Designing a nanobody against a Sporomusaceae hemerythrin family protein

This site on a hemerythrin family protein from Sporomusaceae poses a problem of mixed chemistry. Acidic, basic, polar and nonpolar side chains lie close together on a largely helical surface, and a nanobody must accommodate them all at once.

Target sequence: MALQGWESRFALNVPAMDADHQKLVSMISSLYDSMKKGESKQVVSQLVTELNSYASTHFENEEKMLAMNNHPEISLQKEQHIQFLNKIGEFKASVDVGKLNTSVEMLTYLNNWFLNHIMKIDIKYKK

Starting nanobody: QVQLVESGGGLVQPGRSLRLSCAASGYTFSRYDLAWYRQAPGKQRELVASIFISGKTIYADSVKGRFTISRDNGKNTVYLQMNSLKPEDTAVYYCNVAVTEYWGQGTQVTVSS

Predicted starting complex, target first:
Amino acid sequence: MALQGWESRFALNVPAMDADHQKLVSMISSLYDSMKKGESKQVVSQLVTELNSYASTHFENEEKMLAMNNHPEISLQKEQHIQFLNKIGEFKASVDVGKLNTSVEMLTYLNNWFLNHIMKIDIKYKK
Amino acid sequence: QVQLVESGGGLVQPGRSLRLSCAASGYTFSRYDLAWYRQAPGKQRELVASIFISGKTIYADSVKGRFTISRDNGKNTVYLQMNSLKPEDTAVYYCNVAVTEYWGQGTQVTVSS
């Protein structure tokens, strides 16, 4: 079964953010595919490290943009970003200890959580 | 800026115990999953234990049953209780807030006779 992928309805018309969001969805899909193909936990763990780094950088940039624009809900955004990064960390810990079946379910949850975050939280800065 | 300060390391004999502590400034630990990692000379940094905001814990197989991770949100501190220490536990130990790229200096644990 495939993860929910990127769709145009997720676009916020902020090009830098839309590009980052598309890349994040793509990285999660690539992780899913790697796990389904039976890649080693070392390979999967490295891909999660890359996802974490990209997500952290994206959130820093997004938060700077929201601060510059005096976005009224920047505190909620920051809290949501912490939750997302915590979930990446939980996924990585599961992979690192060899719980790969549980890891597929966690990755599906992470993907759905991220898309829902775009549609319910990020949508408020849509242009 | 975030500062993470690990402490409690030292030189101990096999079979003995140590308790590591990590305090942070710039974070409210109760909002984050927390972890201990270790790095032995010439090896990659590896996860030792993690404690989630739910309270759930995960341990590397090599330490399961011997090490216990815990947190005190009131003191903004994470702990690693290390019992039945072995020479292969020799490493620099780092705490990590699960979502940050920042690593402190770590605390050295050396287990030898």

All structures and changes in binding described here are computed, and none was measured at the bench. Numbering runs sequentially along each chain, without an antibody scheme. Each step makes substitutions in the working design, the best nanobody so far.

1. Asp33→Leu replaces a CDR1 acid that lies against target Asn86 and Glu90, near the latter's negative charge. Once it is introduced, the predicted interaction strengthens greatly, and the variant becomes the working design. Leu33 rests on target Gly89 and Glu90 and makes a backbone hydrogen bond to Asn86, while binder Tyr37 gains a hydrogen bond to target Lys92. Nonpolar packing has probably replaced charge repulsion.

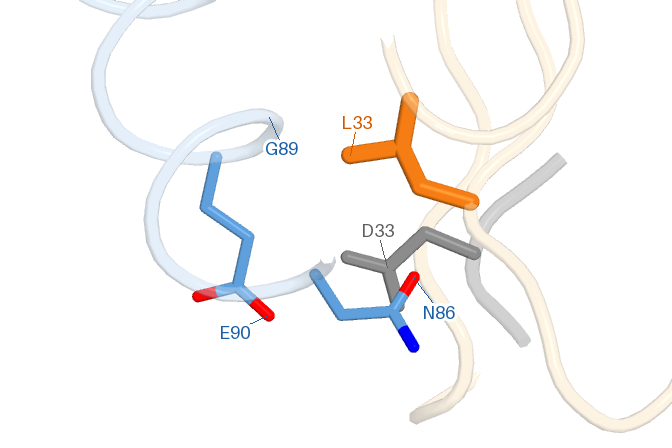
Asp33→Leu beside target Asn86, Gly89 and Glu90, with the old side chain gray, the new one orange and target residues blue. Here and below, any dashes link polar atoms that lie close in one sampled model; some don't hold up in repeat predictions, and the text doesn't count them.

2. Leu33→Asn puts an amide where leucine covers target Gly89 and Glu90. With this substitution, predicted binding weakens sharply, and leucine stays. Asn33 hydrogen-bonds to the backbone of target Asn86 but loses the packing, which suggests that leucine contributes nonpolar surface as well as neutrality.

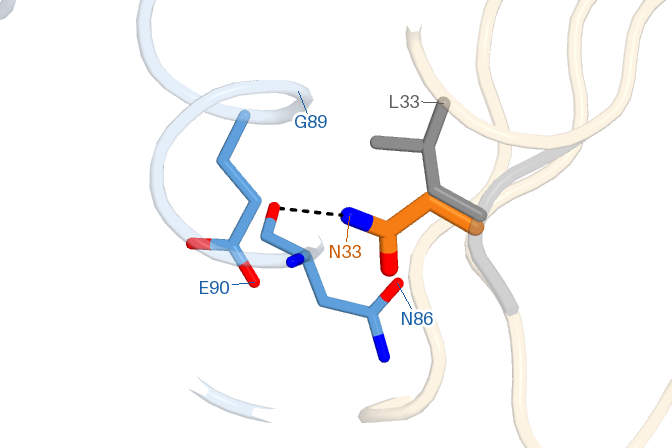
Leu33→Asn with target Asn86, Gly89 and Glu90.

3. Ile58→Leu moves the branch point of a CDR2 side chain touching target Ala93, Val97 and Lys99. Afterward the nanobody is expected to bind about as before, and the working design is unchanged. Leu58 keeps Ala93 and Lys99 but releases Val97, so this target patch seems to accept either isomer.

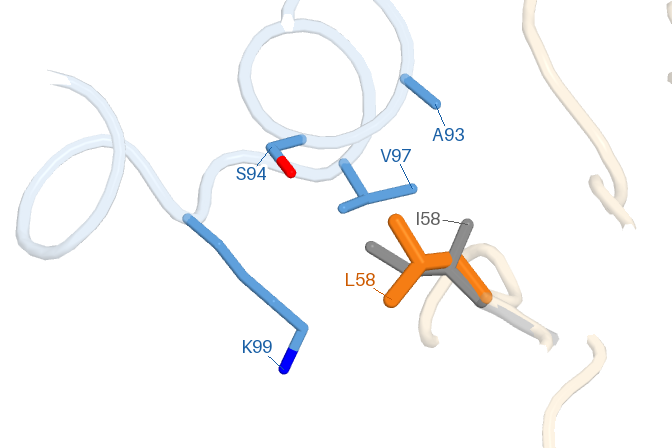
Ile58→Leu with target Ala93, Val97 and Lys99.

4. Arg31→Lys changes a CDR1 residue that forms a salt bridge with target Glu79 and a backbone hydrogen bond to Asn86. Of the two designs, the better predicted binder is the variant, which is carried forward. Lys31 keeps the backbone bond and lies against target Ile82, without the salt bridge in this model. Its slimmer chain may fit that nonpolar neighbor better.

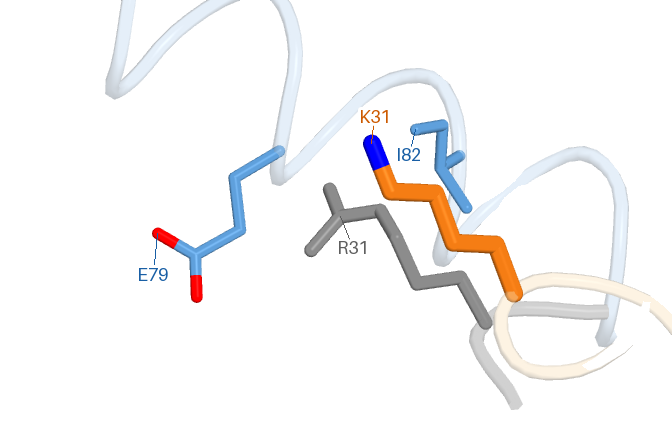
Arg31→Lys with target Glu79 and Ile82.

5. Tyr32→Lys/Leu33→Ile/Ser50→Gly/Phe52→Ile spans CDR1 and CDR2. Tyr32 grazes target Ile82 and Asn86, Leu33 covers target Gly89 and Glu90, Ser50 brushes target Ala93, and Phe52 meets target Glu90 and Ala93. The variant is a far weaker predicted hit than the working design and is dropped. It has no reliable modelled placement, so contacts cannot explain the loss or assign it to one substitution.

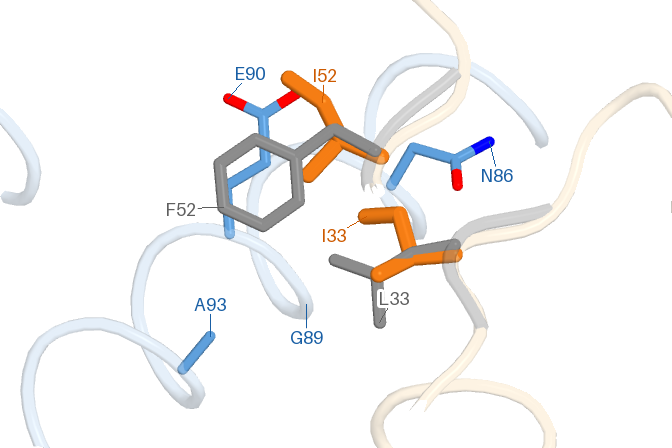
Leu33→Ile/Phe52→Ile, with the variant laid onto the earlier design's pose, beside target Asn86, Gly89, Glu90 and Ala93.

6. Leu34→Met/Ile58→Leu/Val99→Ala/Thr100→Leu involves all three CDRs. Binder Leu34 and Thr100 have no lasting contacts, Ile58 touches target Ala93 and Val97, and Val99 meets target Asn52, Gly89 and Lys92. Once these are introduced, the modelled interaction strengthens, and all four join the working design. Leu58 now meets target Ala93 and Lys99, Ala99 sits on target Leu85, and binder Glu101 gains a hydrogen bond to target Asn52. Met34 and Leu100 make no persistent contact. CDR3 may have settled more favorably, but no single substitution can take the credit.

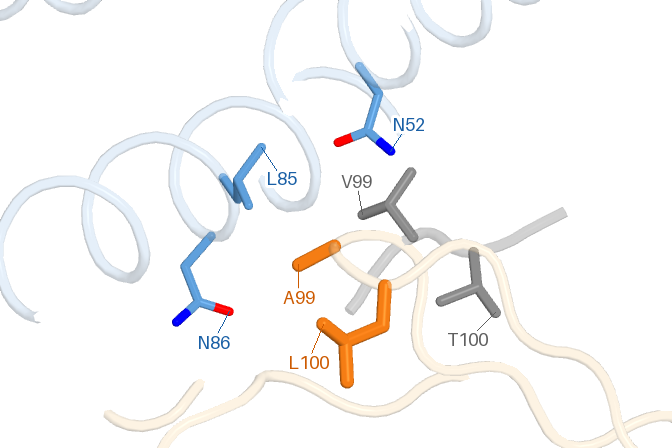
Val99→Ala/Thr100→Leu, with the old binder laid onto the new pose, beside target Asn52, Leu85 and Asn86.

7. Ala98→Ile enlarges a CDR3 residue whose backbone hydrogen-bonds to target Asn52. After this change the nanobody is predicted to bind much as before, and alanine stays. Ile98 keeps the bond and reaches target Gly89, Lys92 and Ala93, while binder Glu101 loses target Ser53. The gain and loss may cancel.

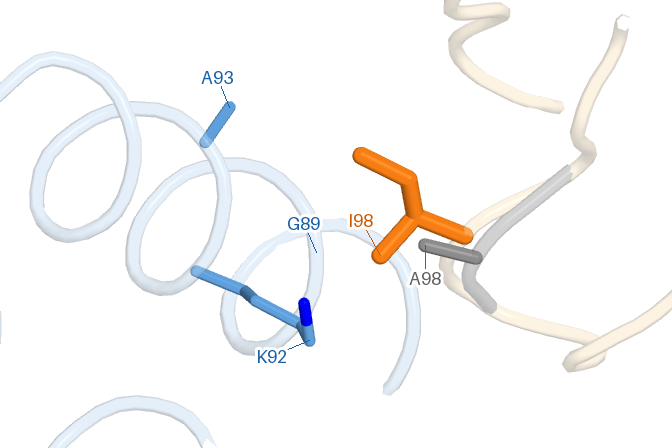
Ala98→Ile with target Gly89, Lys92 and Ala93.

8. Glu101→Asn shortens and neutralizes a CDR3 side chain that hydrogen-bonds to target Asn52 and the backbone of Ser53. Neither the variant nor the working design is clearly the better predicted binder, so glutamate remains. Asn101 only skims target Thr49, Asn52 and Ser53. The lost hydrogen bonds may be worth little more than those water can supply.

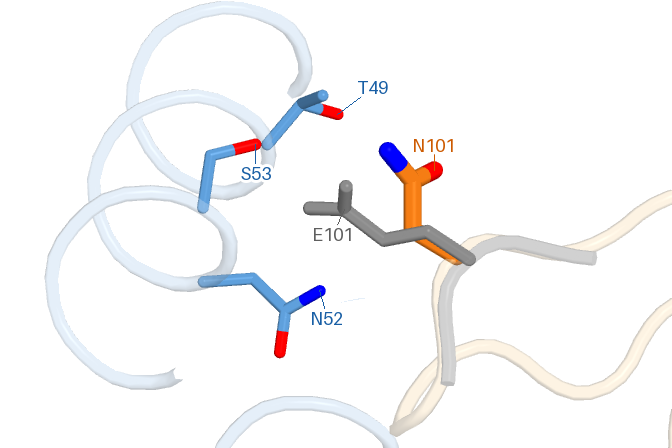
Glu101→Asn with target Thr49, Asn52 and Ser53.

9. Leu58→Tyr puts an aromatic ring where leucine touches target Ala93 and Lys99. This gives a much weaker predicted hit, and leucine is retained. The ring may be too bulky, but the modelled complex is too uncertain to show why it fares poorly.

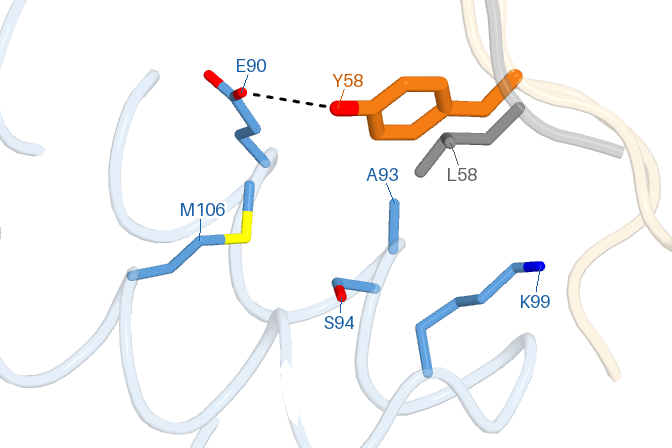
Leu58→Tyr with target Glu90, Ala93, Ser94, Lys99 and Met106.

10. Leu58→Glu brings an acid to the same contact with target Ala93 and Lys99. Once it is introduced, the computed interaction weakens greatly, and the substitution is discarded. Glu58 forms a salt bridge with target Lys99 but gives up the packing on Ala93. The ion pair apparently cannot repay the lost nonpolar contact and the cost of stripping water from a carboxylate.

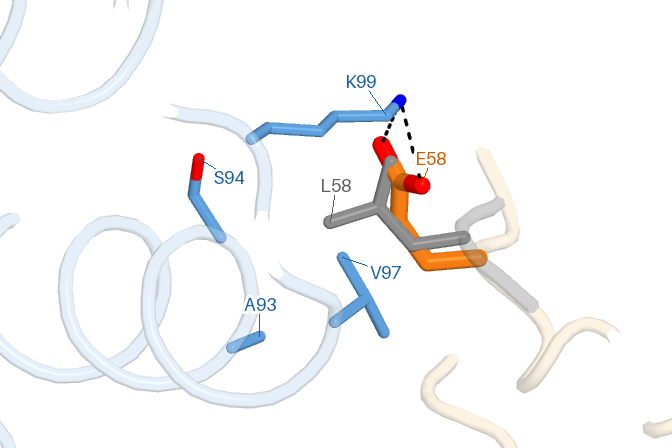
Leu58→Glu with target Ala93, Val97 and Lys99.

11. Ala98→Arg adds a long, basic side chain where the binder backbone bonds to target Asn52. With it, predicted binding falls steeply, so alanine is kept. Arg98 lies against target Gly89 and Lys92, its backbone bond is gone, and binder Tyr37 loses its hydrogen bond to Lys92. Since isoleucine is tolerated here, repulsion from that lysine is a likelier cause than bulk alone.

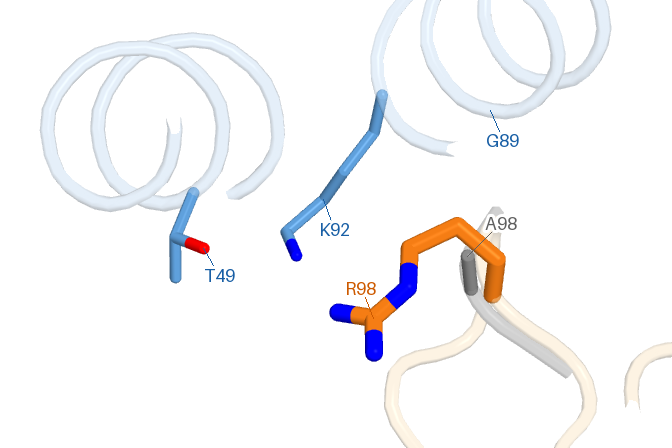
Ala98→Arg with target Thr49, Gly89 and Lys92.

12. Phe52→Tyr/Leu58→Val/Tyr59→Leu/Ala98→Asp alters CDR2 and CDR3. Phe52 rests on target Glu90, Leu58 meets target Ala93 and Lys99, Tyr59 grazes target Val97, and Ala98 bonds to target Asn52. Afterward the nanobody is expected to bind more loosely, and the set is not adopted. Three positions keep their contacts, while Val58 trades its partners for target Val97, which binder Leu47 loses. Valine may be too short, though its effect is not isolated.

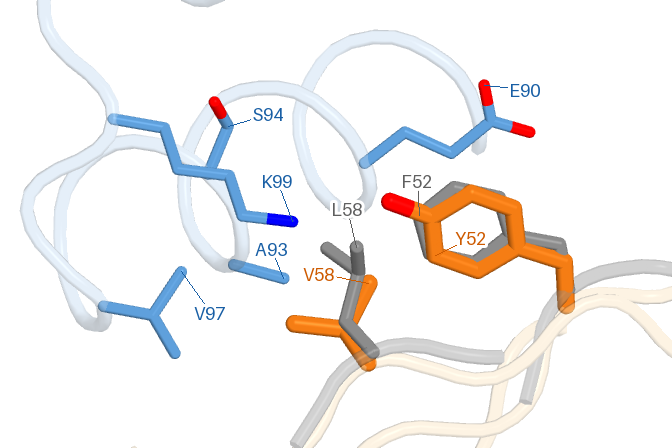
Phe52→Tyr/Leu58→Val with target Glu90, Ala93, Val97 and Lys99.

13. Tyr32→Val/Tyr59→Ile/Ala98→Gly/Glu101→Leu changes residues that touch, respectively, target Ile82, Val97 (lightly), Asn52, and both Asn52 and Ser53. Of the two designs, the working design is by far the better predicted binder, and it stands. Val32 and Leu101 make only glancing contact, as does Ile59, and Gly98 loses its backbone bond. Binder Lys31 also leaves target Ile82. Both CDR1 and CDR3 may contribute to the loss.

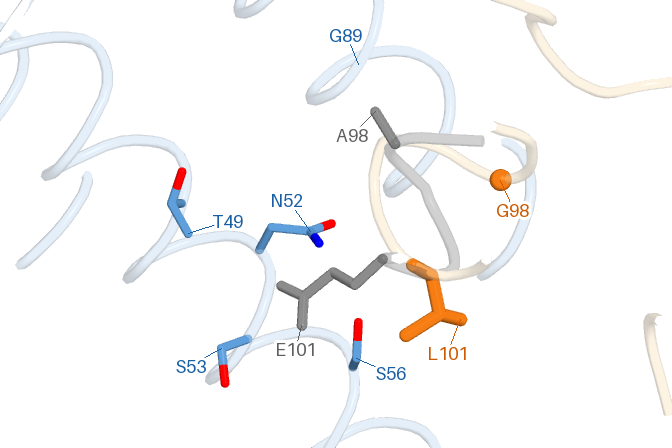
Ala98→Gly/Glu101→Leu with target Asn52, Ser53, Ser56 and Gly89.

14. Phe52→Val removes the CDR2 ring lying against target Glu90. With this substitution, predicted binding holds steady, and phenylalanine stays. Val52 still touches target Glu90, which gains a salt bridge from binder Lys56, while binder Leu33 loses some packing. The ring itself appears dispensable.

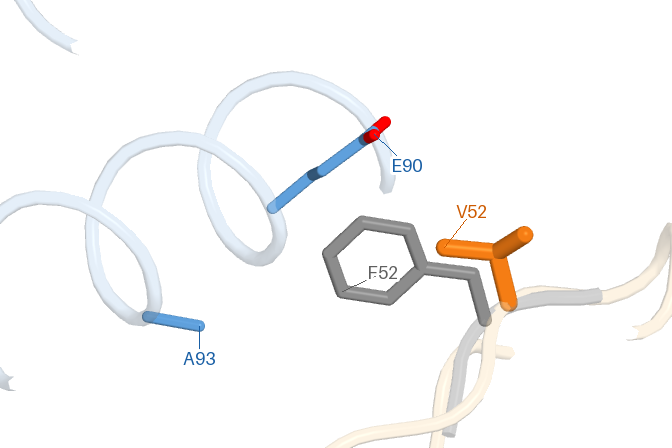
Phe52→Val with target Glu90 and Ala93.

15. Ile53→Pro changes a CDR2 residue that only brushes target Asn86. Afterward the nanobody is predicted to bind far more loosely, and isoleucine is retained. Pro53 makes the same faint contact, but binder Leu33 loses packing on target Asn86 and binder Glu101 on target Asn52, even as binder Lys56 pairs with target Glu90. Proline's constrained backbone may distort the loop and shift the interface.

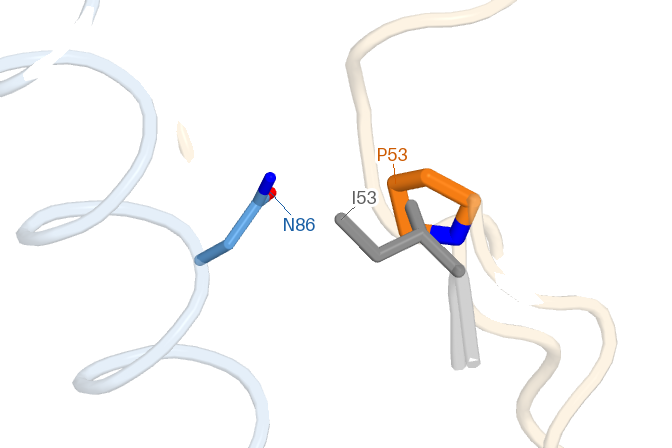
Ile53→Pro with target Asn86.

16. Phe52→Tyr/Leu58→Ile/Tyr59→Asn/Glu101→His changes three CDR2 residues facing target Glu90, Ala93, Val97 and Lys99, plus the CDR3 acid bonded to target Asn52 and Ser53. Between the two, the predictions strongly favor the working design, which is kept. Tyr52 adds a hydrogen bond to the backbone of target Glu90, Ile58 meets target Ala93 and Val97, and Asn59 skims that valine. His101 keeps the packing without the hydrogen bonds. Binder Leu33 and Leu47 each lose a contact, but nothing clearly accounts for so large a drop.

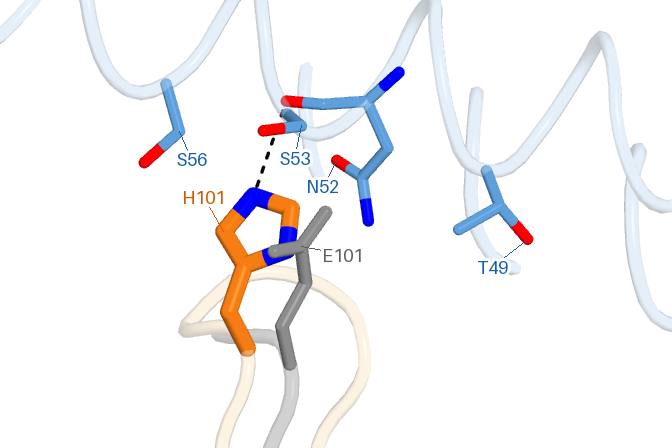
Glu101→His with target Thr49, Asn52, Ser53 and Ser56.

17. Leu33→Tyr/Ile53→Thr/Ala98→Tyr/Glu101→Gly replaces the leucine over target Asn86, Gly89 and Glu90, the isoleucine near Asn86, and two CDR3 residues bonded to target Asn52. The result is a far weaker predicted hit and is set aside. Tyr33 and Tyr98 add hydrogen bonds to target Gly89 and Thr49, respectively, but Tyr33 no longer packs against target Asn86 or Glu90. Thr53 remains peripheral, and Gly101 loses contact. Two large rings may disturb the fit, although the four effects cannot be separated.

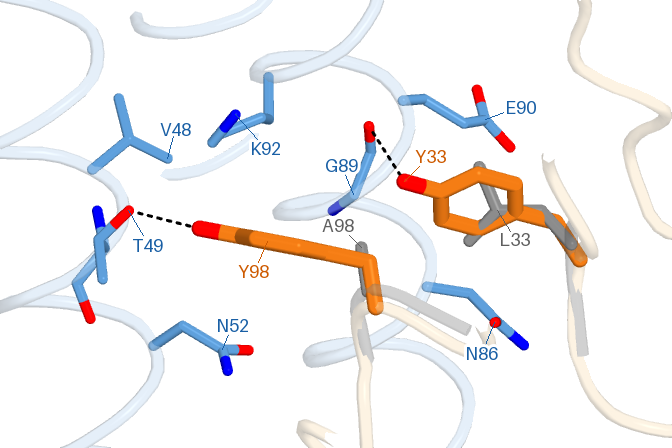
Leu33→Tyr/Ala98→Tyr with target Thr49, Asn52, Asn86, Gly89, Glu90 and Lys92.

18. Tyr32→Val, on its own, removes the CDR1 ring resting on target Ile82. Once it is introduced, the predicted interaction weakens greatly, and tyrosine stays. Val32 merely grazes target Asn86, binder Ala99 leaves target Leu85, and binder Tyr37 and Glu101 lose hydrogen bonds to target Lys92 and Asn52. The ring probably helps seat the whole nanobody, and its removal could explain much of step 13.

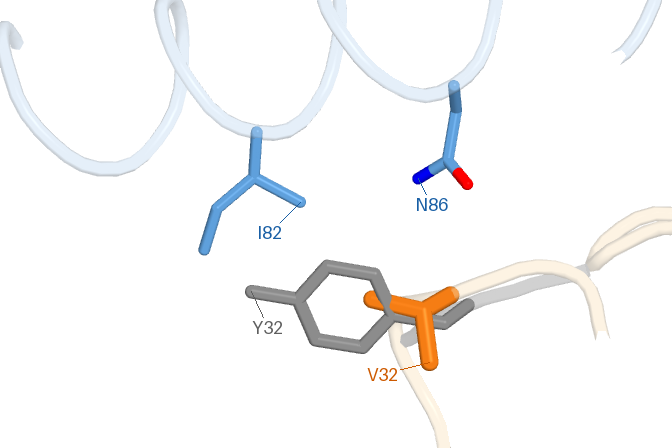
Tyr32→Val with target Ile82 and Asn86.

The best design overall comes from step 6 and carries Arg31→Lys/Asp33→Leu/Leu34→Met/Ile58→Leu/Val99→Ala/Thr100→Leu. It is predicted to bind far better than the starting nanobody, with a confidently modelled interface.

Final nanobody: QVQLVESGGGLVQPGRSLRLSCAASGYTFSKYLMAWYRQAPGKQRELVASIFISGKTLYADSVKGRFTISRDNGKNTVYLQMNSLKPEDTAVYYCNVAALEYWGQGTQVTVSS

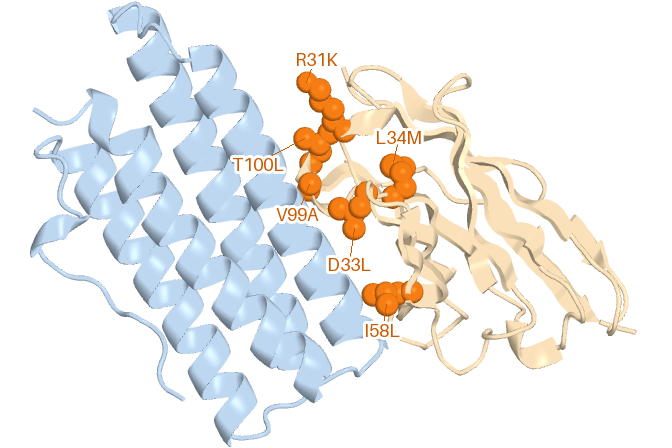
The whole final complex, with the target pale blue, the binder pale orange and side chains that differ from the start as orange spheres.

The predictions favor a binder anchored through CDR1. Lys31 lies on target Ile82 and, in the final model, pairs with Glu79. The ring of Tyr32 covers the same isoleucine, and nonpolar Leu33 spans target Asn86, Gly89 and Glu90. Farther along, they favor leucine or isoleucine at binder position 58 over target Ala93. The framework contributes too, with Tyr37 bonding to target Lys92 and Asp96, and Leu47 resting on target Ala93, Asp96 and Val97. CDR3 holds target Asn52 through the backbone of position 98, where alanine or isoleucine serves, and meets target Leu85 with Ala99. Binder position 52 tolerates valine, and 101 tolerates asparagine.

On the binder, the predictions disfavor aspartate or asparagine at 33, valine at 32, proline at 53, tyrosine or glutamate at 58, and arginine at 98. They also argue against giving up nonpolar packing at 33 or 58 to gain a hydrogen bond or salt bridge.